Biochemist: How does a binder grip a largely greasy patch, formed by a helix face and neighbouring loops, while accommodating the polar groups around it? The target is a response regulator receiver domain protein from Bacteriovoracales: MNILVVDDEKMITDALQLILKNSNNKDKITVSTNGEDAFRRMKETTYDIVVIDINMPEINGLTLVKKIRNEINYTPEILMISGNFTPENVQIASDFNIQYTLAKPFNAQKFLEKIETVKKHLSKVKRAS

The starting minibinder is: SEEAKRLRVQIQGAAGAAVLMLIQALKAPPGMVEAKRQNFRDHFDEMRKVARLERRLREVENQ

Backbone model:
């Protein structure tokens, strides 16, 4: 699968890339440290899963999600990461059809478990289409 | 060797997990003392795993 990881902290994106590669060496893992670069990459390459930290300081991750849902011509599964899931943020995520969230702090096992949940859903959807 | 290649990937994965916990520990909000301590413990646990895997890699490469 093609997975894009978006977080403004390069050490986090690099860490998650290494964790994902160790978990499954057949996955293609791309990282981005800002929403503009992430959006450009999504226009150039189809991604199955996009991991987005919504706590990015300059480009709000929710703004990136809205842009994806409005302008990208395919529908990736989005895993939304946040240190603070307020009722407002949850409602916004629901409005943009985001079903998968992960709260900070998390370890590698929690992250990989959530990724596997998303992958299982994608396998069901692809069989139906 | 194939075992050495796999060990290198495992070392990188454990190093990534260690970095993940360190960065989250350093960025923990004030007042989250126990969460910060747990993140540091997890970081050091992953660092011990890295050290163990590196020892195994040296053993494999010295055969």
């Amino acid at each position: 699968m093609n997975i894009l990881v978006v977080d403004d902290e390069k050490m986090i994106t690099d860490a998650l890339q290494l964790i994902l590669k160790n978990s499954n060496n057949k996955d293609k893992i791309t990282v981005s440290t800002n929403g503009e670069d992430a959006f450009r990459r999504m226009k150039e390459t189809t991604y199955d899963i996009v991991v987005i930290d919504i706590n990015m300081p300059e480009i709000n991750g929710l703004t990136l999600v809205k842009k994806i849902r409005n302008e990208i011509n395919y529908t990736p599964e989005i895993l939304m990461i946040s240190g603070n899931f307020t009722p407002e943020n949850v409602q916004i995520a629901s409005d943009f059809n985001i079903q998968y969230t992960l709260a900070k702090p998390f370890n590698a096992q929690k992250f990989l478990e959530k990724i596997e949940t998303v992958k299982k859903h994608l396998s069901k959807v692809k069989r139906a289409s | 060797s194939e075992e050495a290649k796999r060990l290198r990937v495992q070392i990188q994965g454990a190093a990534g997990a260690a970095v993940l916990m360190l960065i989250q520990a350093l960025k923990a909000p004030p007042g989250m003392v126990e969460a910060k301590r747990q993140n540091f413990r997890d970081h050091f646990d992953e660092m011990r795993k890295v050290a163990r895997l590196e020892r195994r890699l040296r053993e494999v490469e010295n055969q």

Structural biologist: It lays its first helix along the target's Met11, Ile12, Ala15, Leu16 and Ile19, and against the loop carrying Pro105, Phe106 and Asn107. Target Glu9 and Asn22 flank the patch. All structures and effects here come from computation, with no experimental confirmation.

Biochemist: With the starting design as the incumbent, what does the binder mutation K27I do?

Structural biologist: Predicted affinity is far lower. Binder Lys27 forms a salt bridge with target Glu9, which isoleucine cannot replace. The variant has no reliable placement on the target, suggesting that this charge pair helps position the helix.

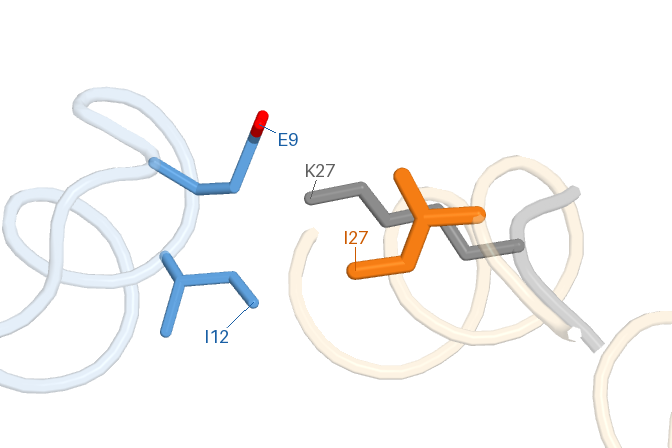
K27I near target Glu9 and Ile12, with the old side chain gray, the new one orange and target residues blue. Dashes in these pictures mark polar contacts in a single prediction; the description keeps to bonds found in a majority of the models.

Biochemist: And A17I/M21H/K27I?

Structural biologist: It is computed to be strongly unfavorable, with no dependable binding mode. In the incumbent, Ala17 rests on target Ile19, and Met21 on target Phe106 and Asn107. Since K27I is so damaging alone, this round says little about the other two mutations.

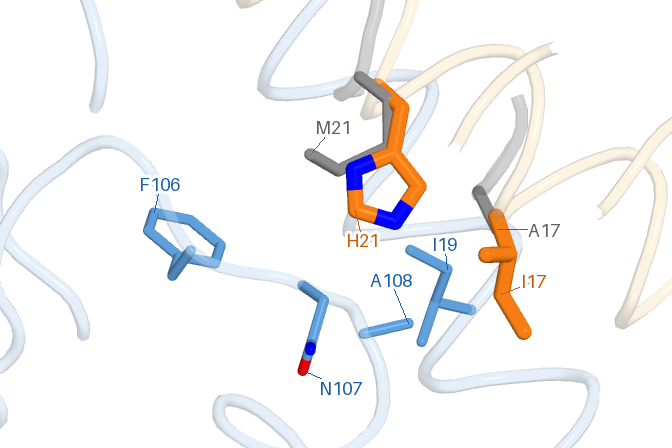
M21H and A17I with target Ile19, Phe106, Asn107 and Ala108.

Biochemist: What about Q12F/G13N/V19G?

Structural biologist: The predicted effect is strongly negative, and the binder's position becomes uncertain. Its Gln12 grazes target Leu18, while Gly13 skims Leu18, Ile19 and Asn22. Binder Val19 covers target Met11 and Ala15. Glycine would remove that cover and might loosen the helix, though the mutations cannot be judged separately.

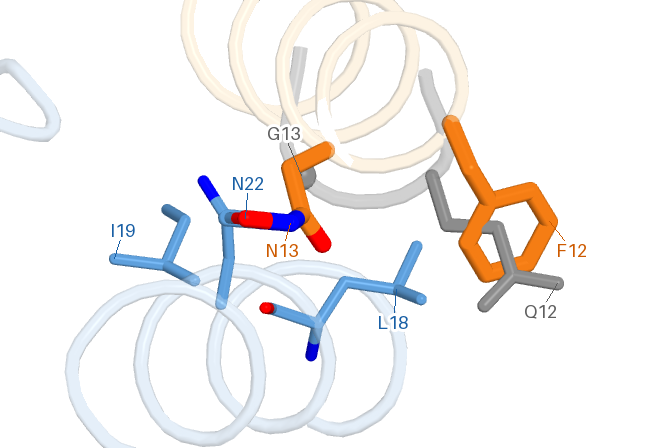
G13N and Q12F with target Leu18, Ile19 and Asn22.

Biochemist: How does V9T/G13M/G16L fare?

Structural biologist: It is expected to reduce affinity sharply, and no convincing complex emerges. Binder Val9 leans on target Asn22, and Gly16 lies just over target Ala15, Leu18 and Ile19. The two glycines may let the helices approach closely, so bulky replacements could hold them apart.

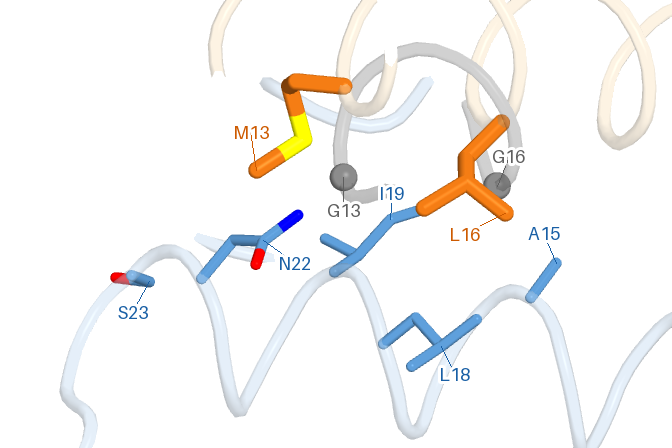
G16L and G13M with target Ala15, Leu18, Ile19, Asn22 and Ser23.

Biochemist: What happens with L20K?

Structural biologist: Predicted affinity decreases steeply. Binder Leu20 sits in the middle of the patch, against target Leu16, Ile19, Phe106 and Asn107. Burying a charge among mostly nonpolar neighbours is costly, which probably explains why the variant cannot be placed with confidence.

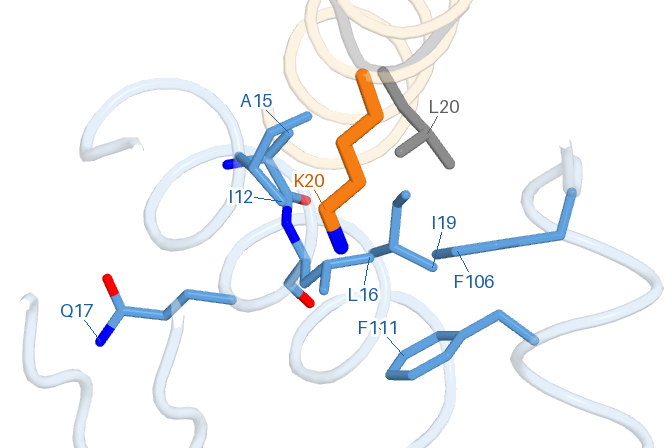
L20K laid onto the incumbent's pose, with target Leu16, Ile19 and Phe106 among its neighbours.

Biochemist: And G13D/L20W/Q24V?

Structural biologist: That is computed to be highly unfavorable, leaving the binding mode unresolved. Tryptophan is hydrophobic but may be too large for Leu20's place. Binder Gln24 lies against target Pro105 and hydrogen-bonds to the Phe106 backbone, a bond valine's side chain cannot make. Any of the three mutations could contribute.

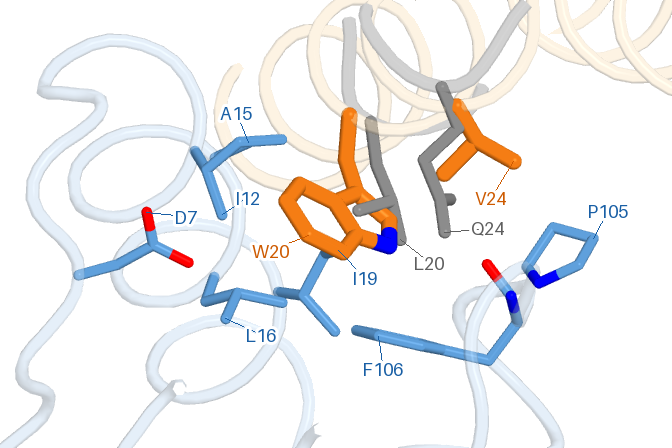
L20W and Q24V laid onto the incumbent's pose, near target Leu16, Ile19, Pro105 and Phe106.

Biochemist: What does L20Y/I23N/Q24D give?

Structural biologist: Much lower predicted affinity, without a trustworthy pose. Binder Ile23 covers target Met11 and Ile12, a greasy surface that ill suits asparagine. Tyrosine adds bulk and a hydroxyl at the centre, and aspartate is shorter than Gln24 and lacks its amide. The damage may be shared.

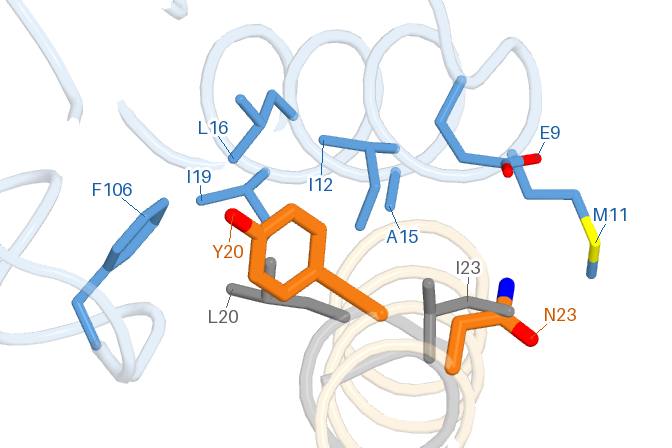
L20Y and I23N laid onto the incumbent's pose, near target Met11, Ile12, Leu16 and Phe106.

Biochemist: How about G16D/A17L/L20V?

Structural biologist: The predicted effect is heavily negative, and the model finds no settled arrangement. Valine may fall short of the target residues Leu20 reaches. Aspartate brings charge, and leucine bulk, to where binder Gly16 and Ala17 face target Ile19. None is tested alone.

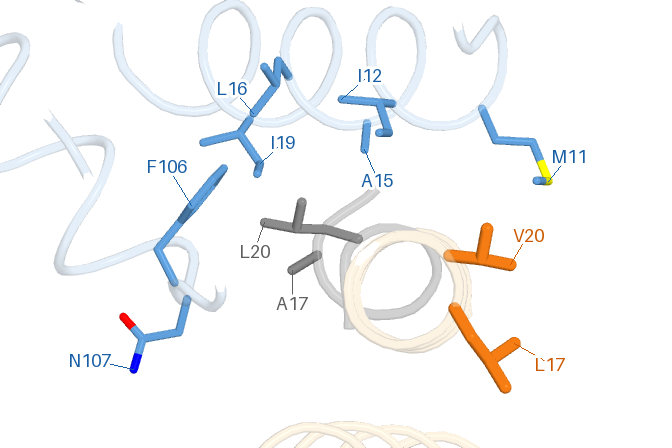
L20V and A17L with target Leu16, Ile19, Phe106 and Asn107.

Biochemist: And Q10N/Q12M/L20Q?

Structural biologist: Predicted affinity decreases greatly, and the pose is again doubtful. Binder Gln10 and Gln12 only brush target Asn22 and Leu18, respectively. The likelier cause is therefore a polar amide replacing Leu20 in its nonpolar surroundings.

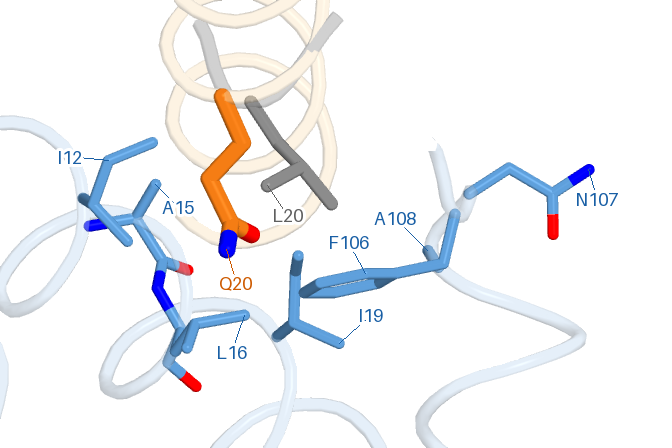
L20Q laid onto the incumbent's pose, near target Leu16, Ile19, Phe106 and Asn107.

Biochemist: What comes of G13F/A17K/M21I?

Structural biologist: It is expected to reduce affinity severely, with no credible placement. Large side chains replace binder Gly13 and Ala17 beside target Ile19, and branched isoleucine may not follow Met21's path along target Phe106 and Asn107. Crowding is plausible, but the starting design remains the incumbent without telling us which mutation matters.

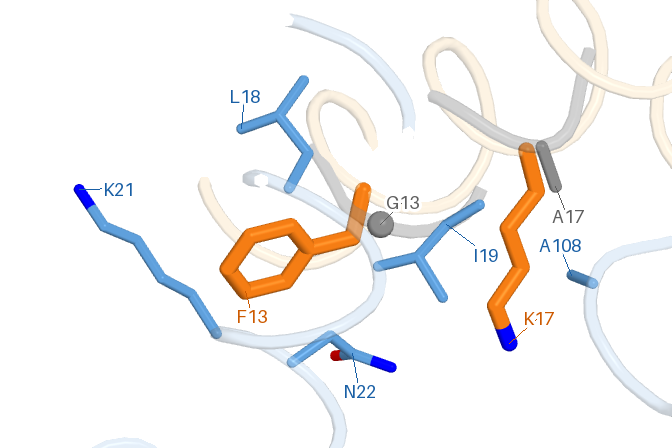
G13F and A17K with target Leu18, Ile19, Lys21, Asn22 and Ala108.

Biochemist: What does N39M do?

Structural biologist: Predicted affinity is higher, and this becomes the incumbent. Asn39, on the binder's second helix, hardly reaches target Pro105, whereas methionine settles against it. A longer, nonpolar side chain seems to suit the proline ring. Binder Ile23 also gains contact with target Glu9.

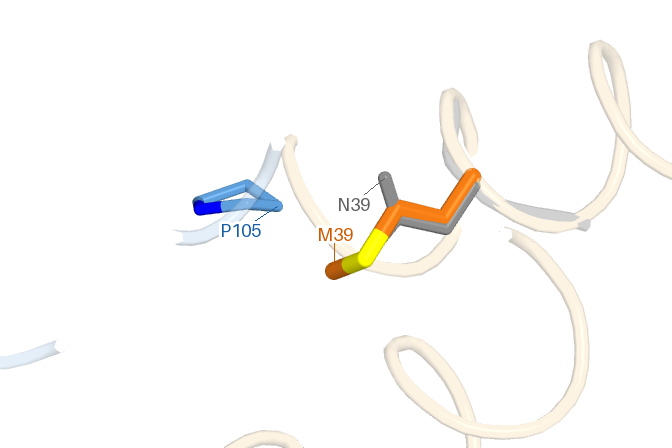
N39M with target Pro105.

Biochemist: From there, G13R/K27N/M39L?

Structural biologist: It is computed to be very unfavorable, and no clear pose survives. Arginine may crowd Gly13's tight spot, and leucine may fit target Pro105 differently from Met39. Asparagine removes Lys27's charge, although that lysine only grazes target Glu9 in this incumbent. Met39 stays.

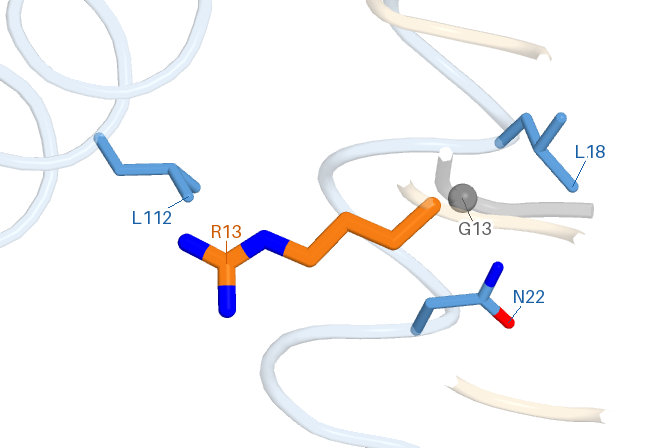
G13R with target Leu18, Asn22 and Leu112.

Biochemist: And Q12M by itself?

Structural biologist: The predicted effect is negative, so Gln12 stays. Methionine presses on target Leu18, which glutamine merely brushes, but binder Ala17 loses target Ile19 and binder Met21 loses target Phe106. The gain at the edge may shift the helix at the expense of more central contacts.

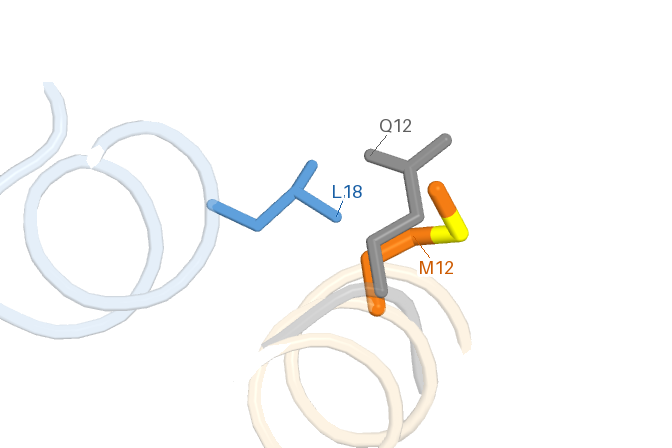
Q12M with target Leu18.

Biochemist: What about V9I/Q38E/R48A?

Structural biologist: It is expected to enhance affinity, and all three mutations enter the incumbent. Binder Ile9 rests on target Asn22 as valine does. Positions 38 and 48, on the binder's second helix, make no lasting target contact before or after, and binder Ile23 loses its contact with target Glu9. The contacts do not explain the gain, and no single mutation can be credited.

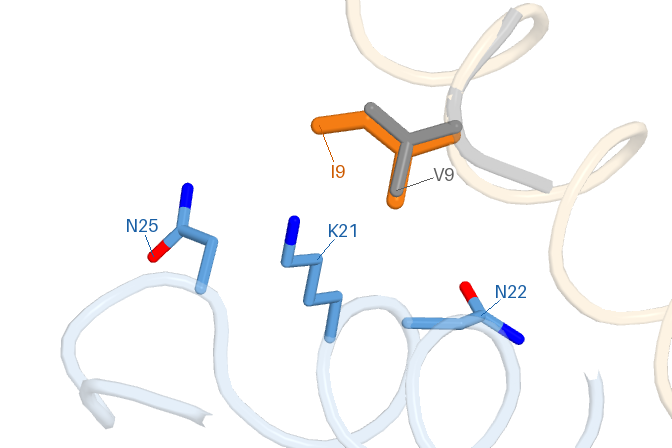
V9I with target Lys21, Asn22 and Asn25.

Biochemist: How does A25G fare?

Structural biologist: Predicted affinity is essentially unchanged. Neither residue at this first-helix position holds any steady contact with the target, which probably explains the indifference. The incumbent keeps Ala25.

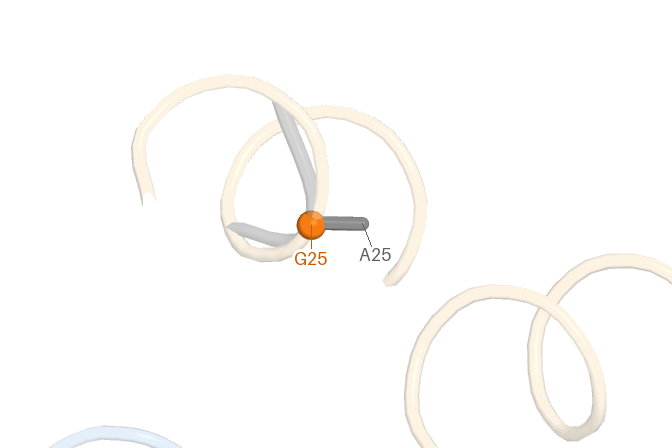
A25G, with no target residue close enough to be drawn.

Biochemist: And Q10H/Q12I/G13M?

Structural biologist: Predicted affinity is far lower, so none is kept. His10 gives up Gln10's light touch on target Asn22. Ile12 retains the contact that Gln12 now makes with target Leu18 and adds Asn22. Met13 lies against target Asn22 and Ser23, and binder Ile23 regains target Glu9. However, binder Leu20 loses target Ile19, suggesting that extra bulk at this end levers the helix away from the central patch.

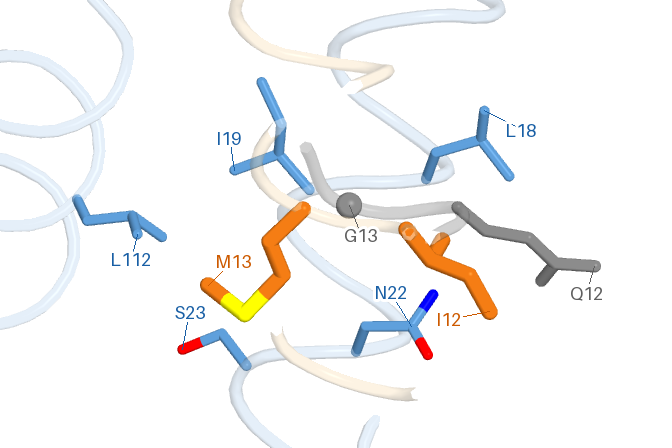
G13M and Q12I with target Leu18, Ile19, Asn22, Ser23 and Leu112.

Biochemist: What does V19I do?

Structural biologist: The predicted effect is about neutral, and Val19 stays. Isoleucine covers target Met11 and Ala15 just as valine does, so the extra carbon seems tolerated without adding anything.

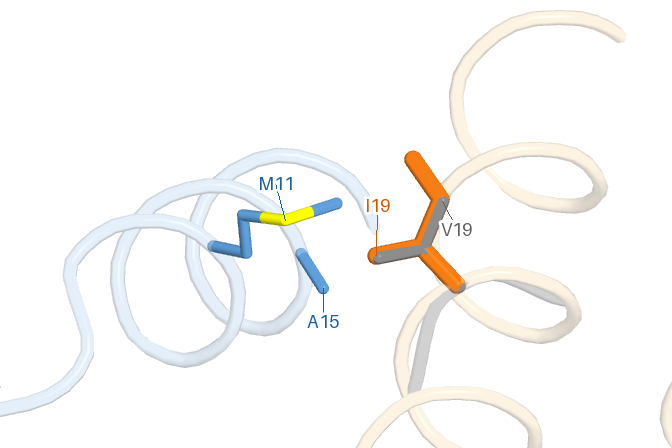
V19I with target Met11 and Ala15.

Biochemist: Which design is best overall?

Structural biologist: The one carrying V9I/Q38E/N39M/R48A, with a confidently modelled interface and far higher predicted affinity than the start: SEEAKRLRIQIQGAAGAAVLMLIQALKAPPGMVEAKREMFRDHFDEMAKVARLERRLREVENQ

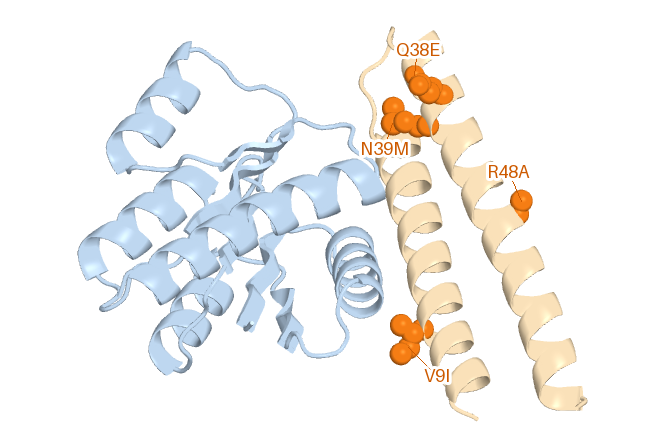
The whole final complex, with the target pale blue, the binder pale orange and side chains that differ from the start as orange spheres.

Biochemist: So what does this target want from a binder?

Structural biologist: The predictions favor a close-fitting hydrophobic helix face with polar anchors. Binder Leu20 sits centrally against target Leu16, Ile19, Phe106 and Asn107. Around it, valine or isoleucine at 19 covers target Met11 and Ala15, Ile23 covers target Met11 and Ile12, and Met21 meets the target loop. Binder Gln24 bonds to the target's Phe106 backbone, Lys27 pairs with target Glu9, and Met39 adds nonpolar contact with target Pro105. At the other end, binder Ile9 and Gln12 rest on target Asn22 and Leu18.

The predictions disfavor putting a charge at binder position 20, losing the one at 27, and gaining edge contacts at the centre's expense. They also favor keeping leucine's size at 20 and leaving Gly13, Gly16 and Ala17 small, though that evidence comes only from combined mutations.